# A helical minibinder against a Roseivirga DUF6984 protein

The starting design was a 65-residue minibinder that laid two helices against the DUF6984 domain-containing protein of Roseivirga sp. 4D4. All structures and outcomes described here were computed, and none was measured.

Target sequence: MEMRQIKASEKAFICCLLEKAGRDISIPDCVISLKDGEMGSLSFDTKGAERRQGKIVSGVFKDKDGVIVDFELTVDVHGRLFELDLFKTNYNPLISLPEPSEITFC

Starting binder sequence: QKEKEEYKREKYLKLFFFVLPNMLFYIHYYRHHHHDDDDEEEEMFGRRINKAIRVLISLLFMILQ

A model of the two together, with the target as the first chain:
Amino acid sequence: MEMRQIKASEKAFICCLLEKAGRDISIPDCVISLKDGEMGSLSFDTKGAERRQGKIVSGVFKDKDGVIVDFELTVDVHGRLFELDLFKTNYNPLISLPEPSEITFC
Amino acid sequence: QKEKEEYKREKYLKLFFFVLPNMLFYIHYYRHHHHDDDDEEEEMFGRRINKAIRVLISLLFMILQ
Repeated sequence: MEMRQIKASEKAFICCLLEKAGRDISIPDCVISLKDGEMGSLSFDTKGAERRQGKIVSGVFKDKDGVIVDFELTVDVHGRLFELDLFKTNYNPLISLPEPSEITFC
Repeated sequence: QKEKEEYKREKYLKLFFFVLPNMLFYIHYYRHHHHDDDDEEEEMFGRRINKAIRVLISLLFMILQ
């Protein structure tokens, strides 16, 4: 899987999640899109060297087609971002990331 | 307070019974339509199933608390 520049929409979504979680964590400029059928999941562990500690925030939102998407943002054992895990519940590609008002946090 | 907690539990239950049948259907579909020699397709299938299972387990915890 190839590293790429994080998109502005991805950064904005993650910023919203970090604000809700009350965390001041740096968002990397480079990410890996995980091969999940374009559901939008990202790895921040671009060198594959880190260990997952756990999730810091999770929830759901409705995609533009009305389908529920589950999300989870995790950190590694050093407190840096580890993974943004998105699951679109009908297995189709993600259409768009939500506006902050569209997110239901768990 | 009690009403809000029951409403949340009802939403988690609805999502659980949406995700579970869709996972079973996706497994059935994959078994009958995948190409055996497509390693990327198999990796994607595995990721999707693992995510679905993790979501189902998480929903069960939220429903049962």

Helix 1 rested Leu15 on target Ile68, Phe18 and Val19 on target Thr89, and Tyr26 on target Tyr91. Helix 2 met the target loop from Lys35 to Met39 through Glu40, Met44, Arg47 and Arg48. Farther along, binder Lys51 and Arg54 paired with target carboxylates, while binder Ala52 and Val55 lay against target Phe87.

Each variant was made from, and compared with, the best design so far, called the parent sequence.

## 1. M23S

Once M23S was introduced, the design was predicted to bind far more tightly. In helix 1, Met23 had only grazed target Tyr91, whereas serine sat against it and formed a hydrogen bond. Binder Asn22 also gained contact with that tyrosine and a hydrogen bond to the backbone of target Thr89, and binder Phe18 reached target Asn90. A small hydroxyl-bearing side chain apparently let the helix settle against this loop. The variant became the parent sequence.

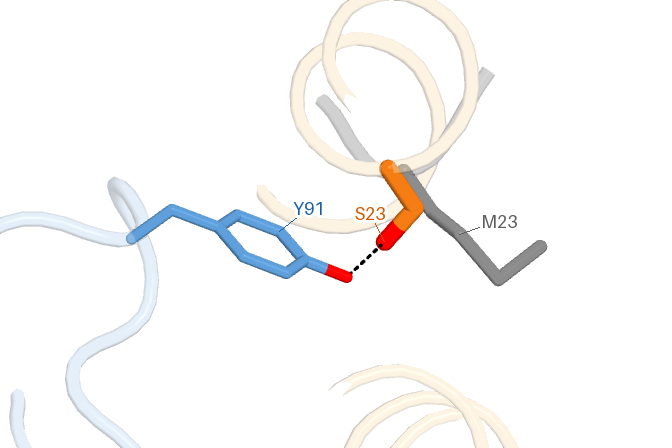
M23S beside target Tyr91, with the old side chain in gray, the new one in orange and the target residue in blue. In every panel, a dashed line is a polar contact in that particular model; some don't hold up in repeat predictions, and the text doesn't count them.

## 2. K4E

The K4E variant had a predicted affinity similar to that of the parent sequence. Neither lysine nor glutamate at this early position in helix 1 made lasting contact with the target. The charge reversal was not kept.

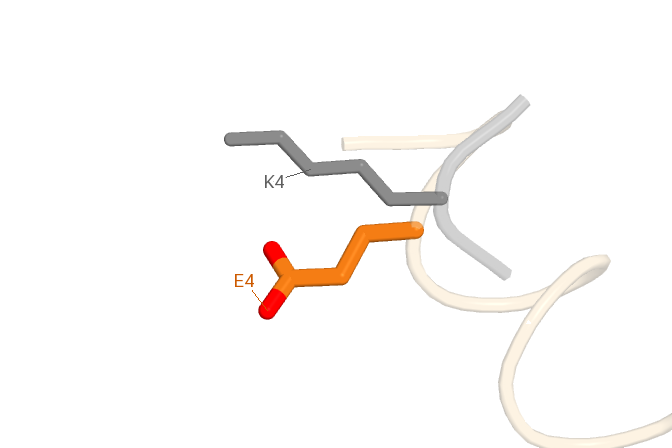
K4E, with no target residue near enough to draw.

## 3. N22D and K51N

With N22D and K51N, predicted binding weakened sharply. Binder Asn22 had hydrogen-bonded to the backbone of target Thr89. Binder Lys51 had formed salt bridges with target Asp36 and Asp85, and hydrogen bonds to target Ser41 and the Leu86 backbone.

The variant could not be placed reliably on the target. Removing a positive charge and adding a negative one plausibly suited this acidic site poorly, but the two effects could not be separated. Both mutations were discarded.

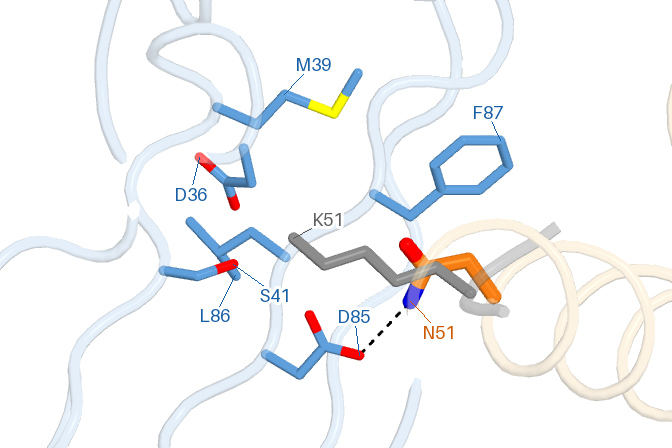
K51N among target Asp36, Ser41, Asp85, Leu86 and Phe87.

## 4. A52I and R54S

When A52I and R54S were introduced into helix 2, binding was expected to weaken greatly. Ala52 had lain against target Phe87, and Arg54 had formed a salt bridge with target Asp85. No dependable model of the new complex emerged. The branched isoleucine may have crowded the aromatic ring, the serine may have cost a useful ion pair, or both. Neither was retained.

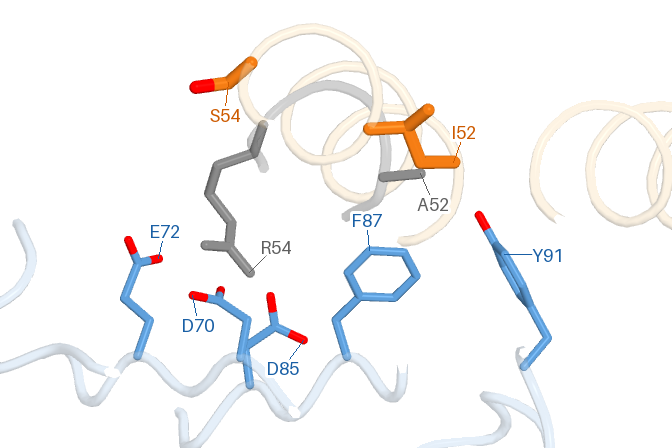
A52I and R54S with target Asp70, Glu72, Asp85, Phe87 and Tyr91.

## 5. E10K

E10K made the modelled binding neither tighter nor looser. This helix 1 position had no persistent partner on the target with either charge, and the parent sequence stood.

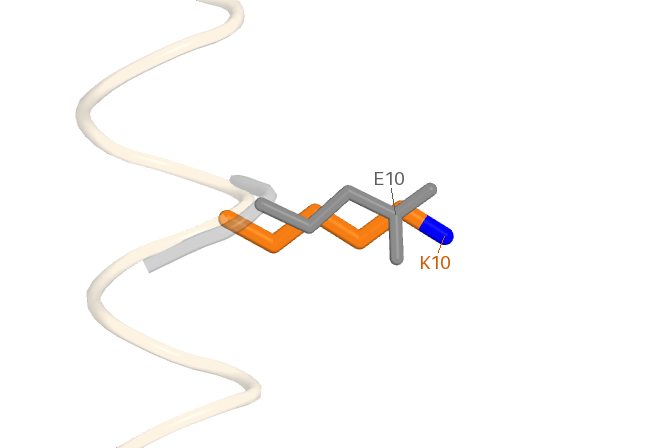
E10K, with no target residue within drawing range.

## 6. R47V

Once R47V was in place, the binder was predicted to be neither stronger nor weaker. Arg47 in helix 2 had touched target Leu34 and Asp36 and formed a salt bridge with target Glu83. Valine kept only the Asp36 contact, suggesting that this ion pair added little net stability. Arginine stayed in the parent sequence.

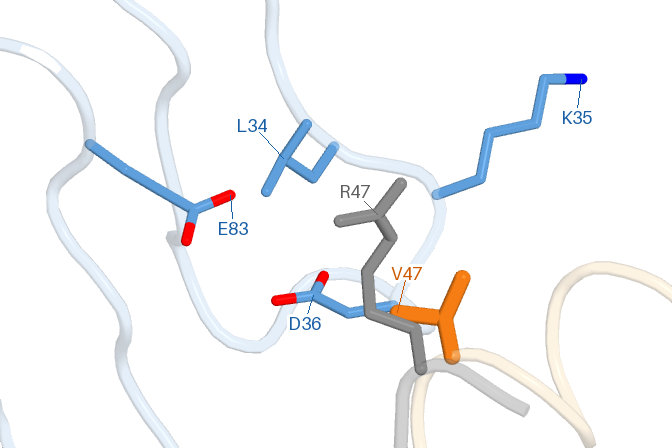
R47V near target Leu34, Lys35, Asp36 and Glu83.

## 7. M44V and R48N

The variant carrying M44V and R48N had higher predicted affinity than the parent sequence. In helix 2, Val44 kept methionine's contacts with target Lys35 and Asp36 but no longer reached Gly37. Asn48 preserved arginine's hydrogen bond to the backbone of target Asp36 and its contacts with target Asp36, Met39 and Tyr91, while giving up the hydrogen bond to the Tyr91 backbone. Binder Arg47 gained a hydrogen bond to the backbone of target Lys35.

Shorter side chains may have fitted this loop with less loss of flexibility, although neither mutation could be credited alone. Both joined M23S in the parent sequence.

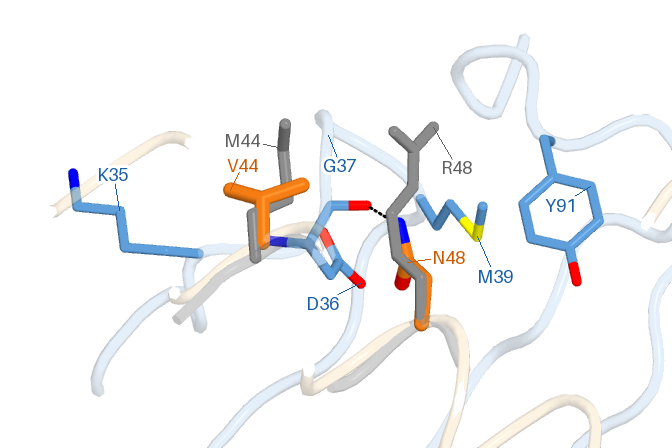
M44V and R48N with target Lys35, Asp36, Gly37, Met39 and Tyr91.

## 8. V19M and S23A

With V19M and S23A, computed binding fell steeply. In helix 1, Met19 touched target Phe87 and Thr89 as valine had, but Ala23 lost the hydrogen bond to target Tyr91 and scarcely reached it. Binder Asn22 lost its bond to the backbone of target Thr89, and binder Lys51 no longer pressed against target Leu86.

Alanine, like the original Met23, lacked a hydroxyl, which offered a likely explanation, though added bulk at position 19 could also have contributed. The pair was dropped.

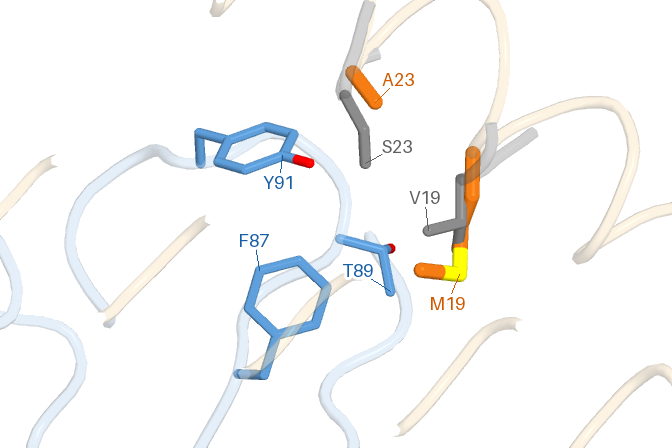
V19M and S23A facing target Phe87, Thr89 and Tyr91.

## 9. V19I

When V19I was introduced, binding was expected to stay about the same. Isoleucine covered target Phe87 and Thr89 just as valine did, so the site seemed to accept either β-branched residue. New contacts from binder Leu15 to target Thr89 and from binder Asn22 to target Asn90 brought no evident benefit. Valine was retained.

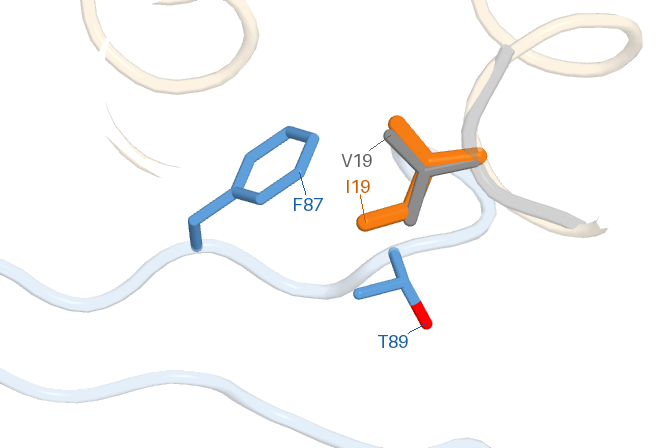
V19I beside target Phe87 and Thr89.

## 10. A52G

A52G left the predicted binding neither tighter nor looser. Alanine had rested on target Phe87, whereas glycine only brushed Phe87 and Tyr91. Binder Asn22 and Ile49 gained contacts with target Asn90 and Tyr91, respectively, while binder Lys51 eased away from target Leu86. The alanine methyl appeared dispensable, but the mutation was not carried forward.

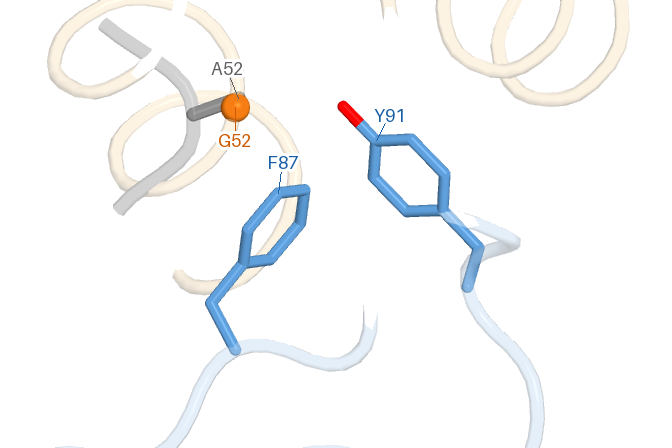
A52G beside target Phe87 and Tyr91.

## 11. Y26L

Once Y26L was introduced, the design was predicted to be a weaker binder. Leucine in helix 1 still touched target Tyr91, and binder Leu15 gained contact with target Thr89, so the contacts alone did not explain the decline. An aromatic ring may have matched the target tyrosine better than a smaller aliphatic group. Binder Tyr26 was kept.

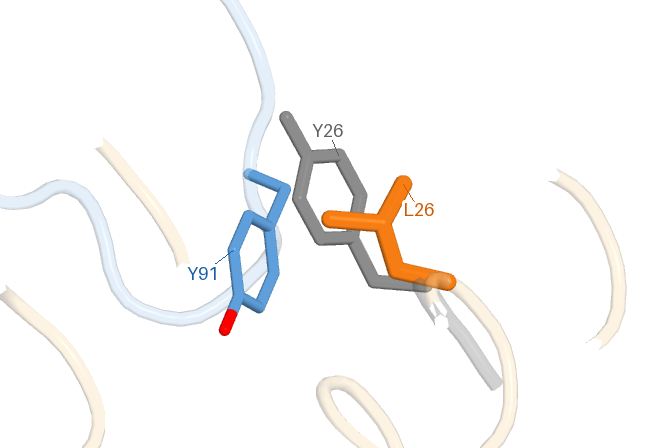
Y26L next to target Tyr91.

## 12. A52G and I53L

Combining A52G with I53L gave a computed affinity similar to that of the parent sequence. Binder Gly52 again skimmed target Phe87 and Tyr91, and binder Asn22 again reached target Asn90. Position 53 of helix 2 held no stable target contact as either isoleucine or leucine. Neither mutation was adopted.

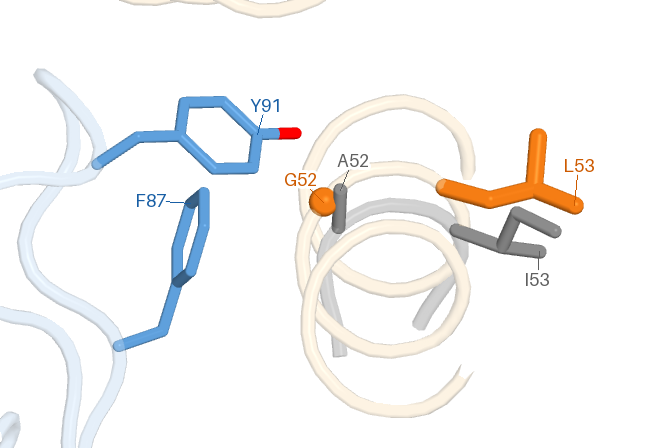
A52G and I53L with target Phe87 and Tyr91.

## 13. F18Y and V44T

With F18Y and V44T, predicted binding held steady. Each mutation introduced a hydroxyl while preserving existing contacts, those of binder residue 18 with target Thr89 and Asn90 and those of binder residue 44 with target Lys35 and Asp36. The threonine also hydrogen-bonded to the Lys35 backbone, a gain perhaps offset by the cost of removing water from polar groups. The parent sequence was unchanged.

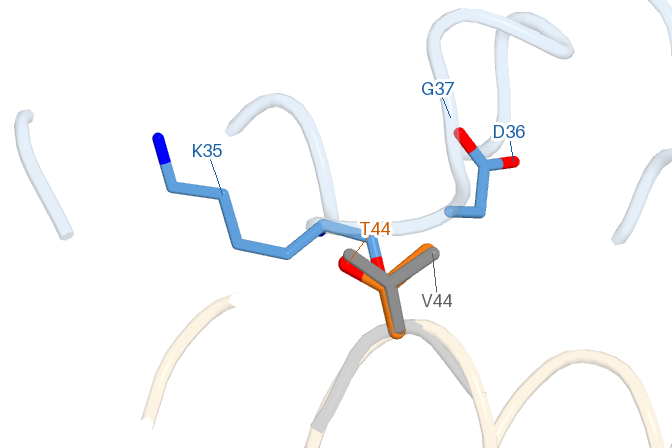
V44T beside target Lys35, Asp36 and Gly37.

## 14. K51R

When K51R was introduced into helix 2, binding was expected to weaken. Arginine kept the salt bridges to target Asp36 and Asp85 and the hydrogen bonds to target Ser41 and the Leu86 backbone. Close packing against Leu86 was lost, however, as was the contact between binder Asn48 and target Met39, although binder Arg47 gained a salt bridge with target Glu83. The broad guanidinium group probably fitted this site less well than lysine's compact ammonium group. Lysine stayed.

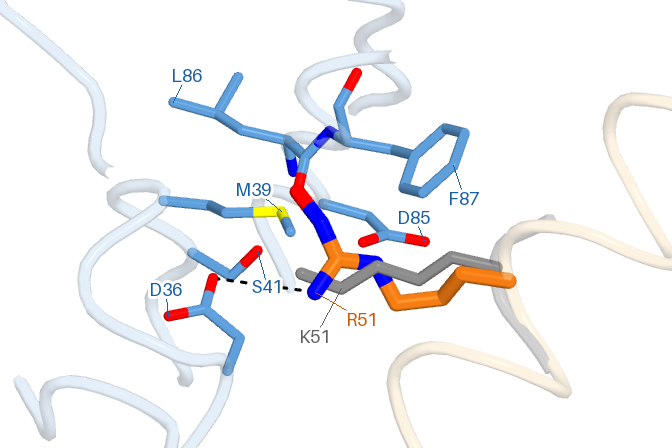
K51R among target Asp36, Met39, Ser41, Asp85, Leu86 and Phe87.

## 15. H28K and A52G

H28K and A52G together made the modelled complex neither tighter nor looser. Position 28 of helix 1 had no regular target partner before or after. Binder Gly52 once more made only glancing contact with target Phe87 and Tyr91, while binder Asn22 reached target Asn90 and binder Lys51 lost its packing against target Leu86. The pair was set aside.

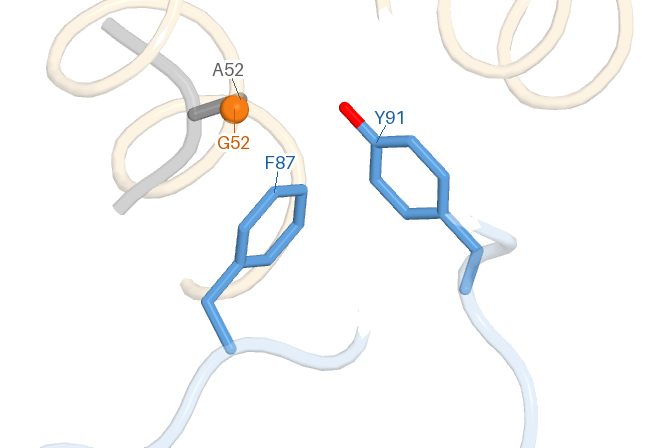
A52G near target Phe87 and Tyr91.

## 16. M62Q

Once M62Q was made, the binder was predicted to be neither stronger nor weaker. Met62, near the end of helix 2, had touched target Cys106 in the starting design but had no lasting contact in the parent sequence. Glutamine formed none either and was not kept.

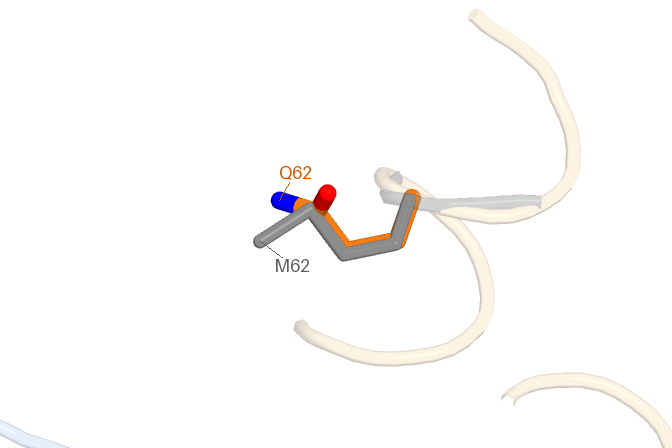
M62Q, with no target residue close enough to show.

## 17. F25K and I49V

The variant with F25K and I49V had about the same predicted affinity as the parent sequence. Position 25 of helix 1 did not engage the target consistently in either form. In helix 2, shortening Ile49 removed only a marginal contact with target Tyr91. Neither mutation was retained.

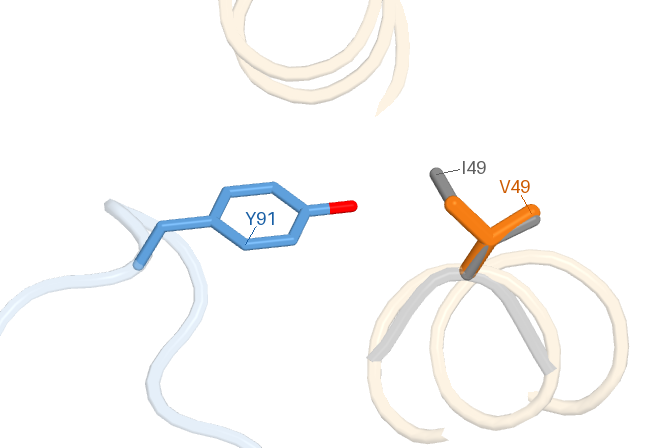
I49V near target Tyr91.

## The final design and what the target favored

The best design was variant 7, which carried M23S, M44V and R48N and was predicted to bind far better than the starting design.

Final binder sequence: QKEKEEYKREKYLKLFFFVLPNSLFYIHYYRHHHHDDDDEEEEVFGRNINKAIRVLISLLFMILQ

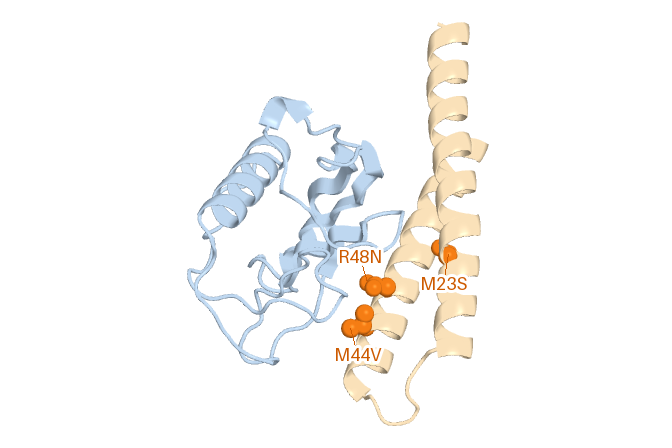
The final complex, with the target in pale blue, the binder in pale orange and the side chains changed by M23S, M44V and R48N as orange spheres.

On helix 1, the predictions favored a close fit to the target loop from Thr89 to Tyr91. That meant a small hydroxyl-bearing serine at binder position 23 and an aromatic tyrosine at 26, with Asn22 bonding to the loop backbone and either valine or isoleucine at 19.

On helix 2, they favored lysine at binder position 51, between target Asp36 and Asp85, and the compact pair of Val44 and Asn48 against the target loop around Asp36. Alanine or glycine at binder position 52 suited the space beside target Phe87.

The predictions disfavored leucine at binder position 26 and arginine at 51. They strongly disfavored three pairs whose members could not be blamed individually: N22D with K51N, A52I with R54S, and V19M with S23A. Mutations away from the interface brought no predicted gain, and added contacts did not by themselves ensure one.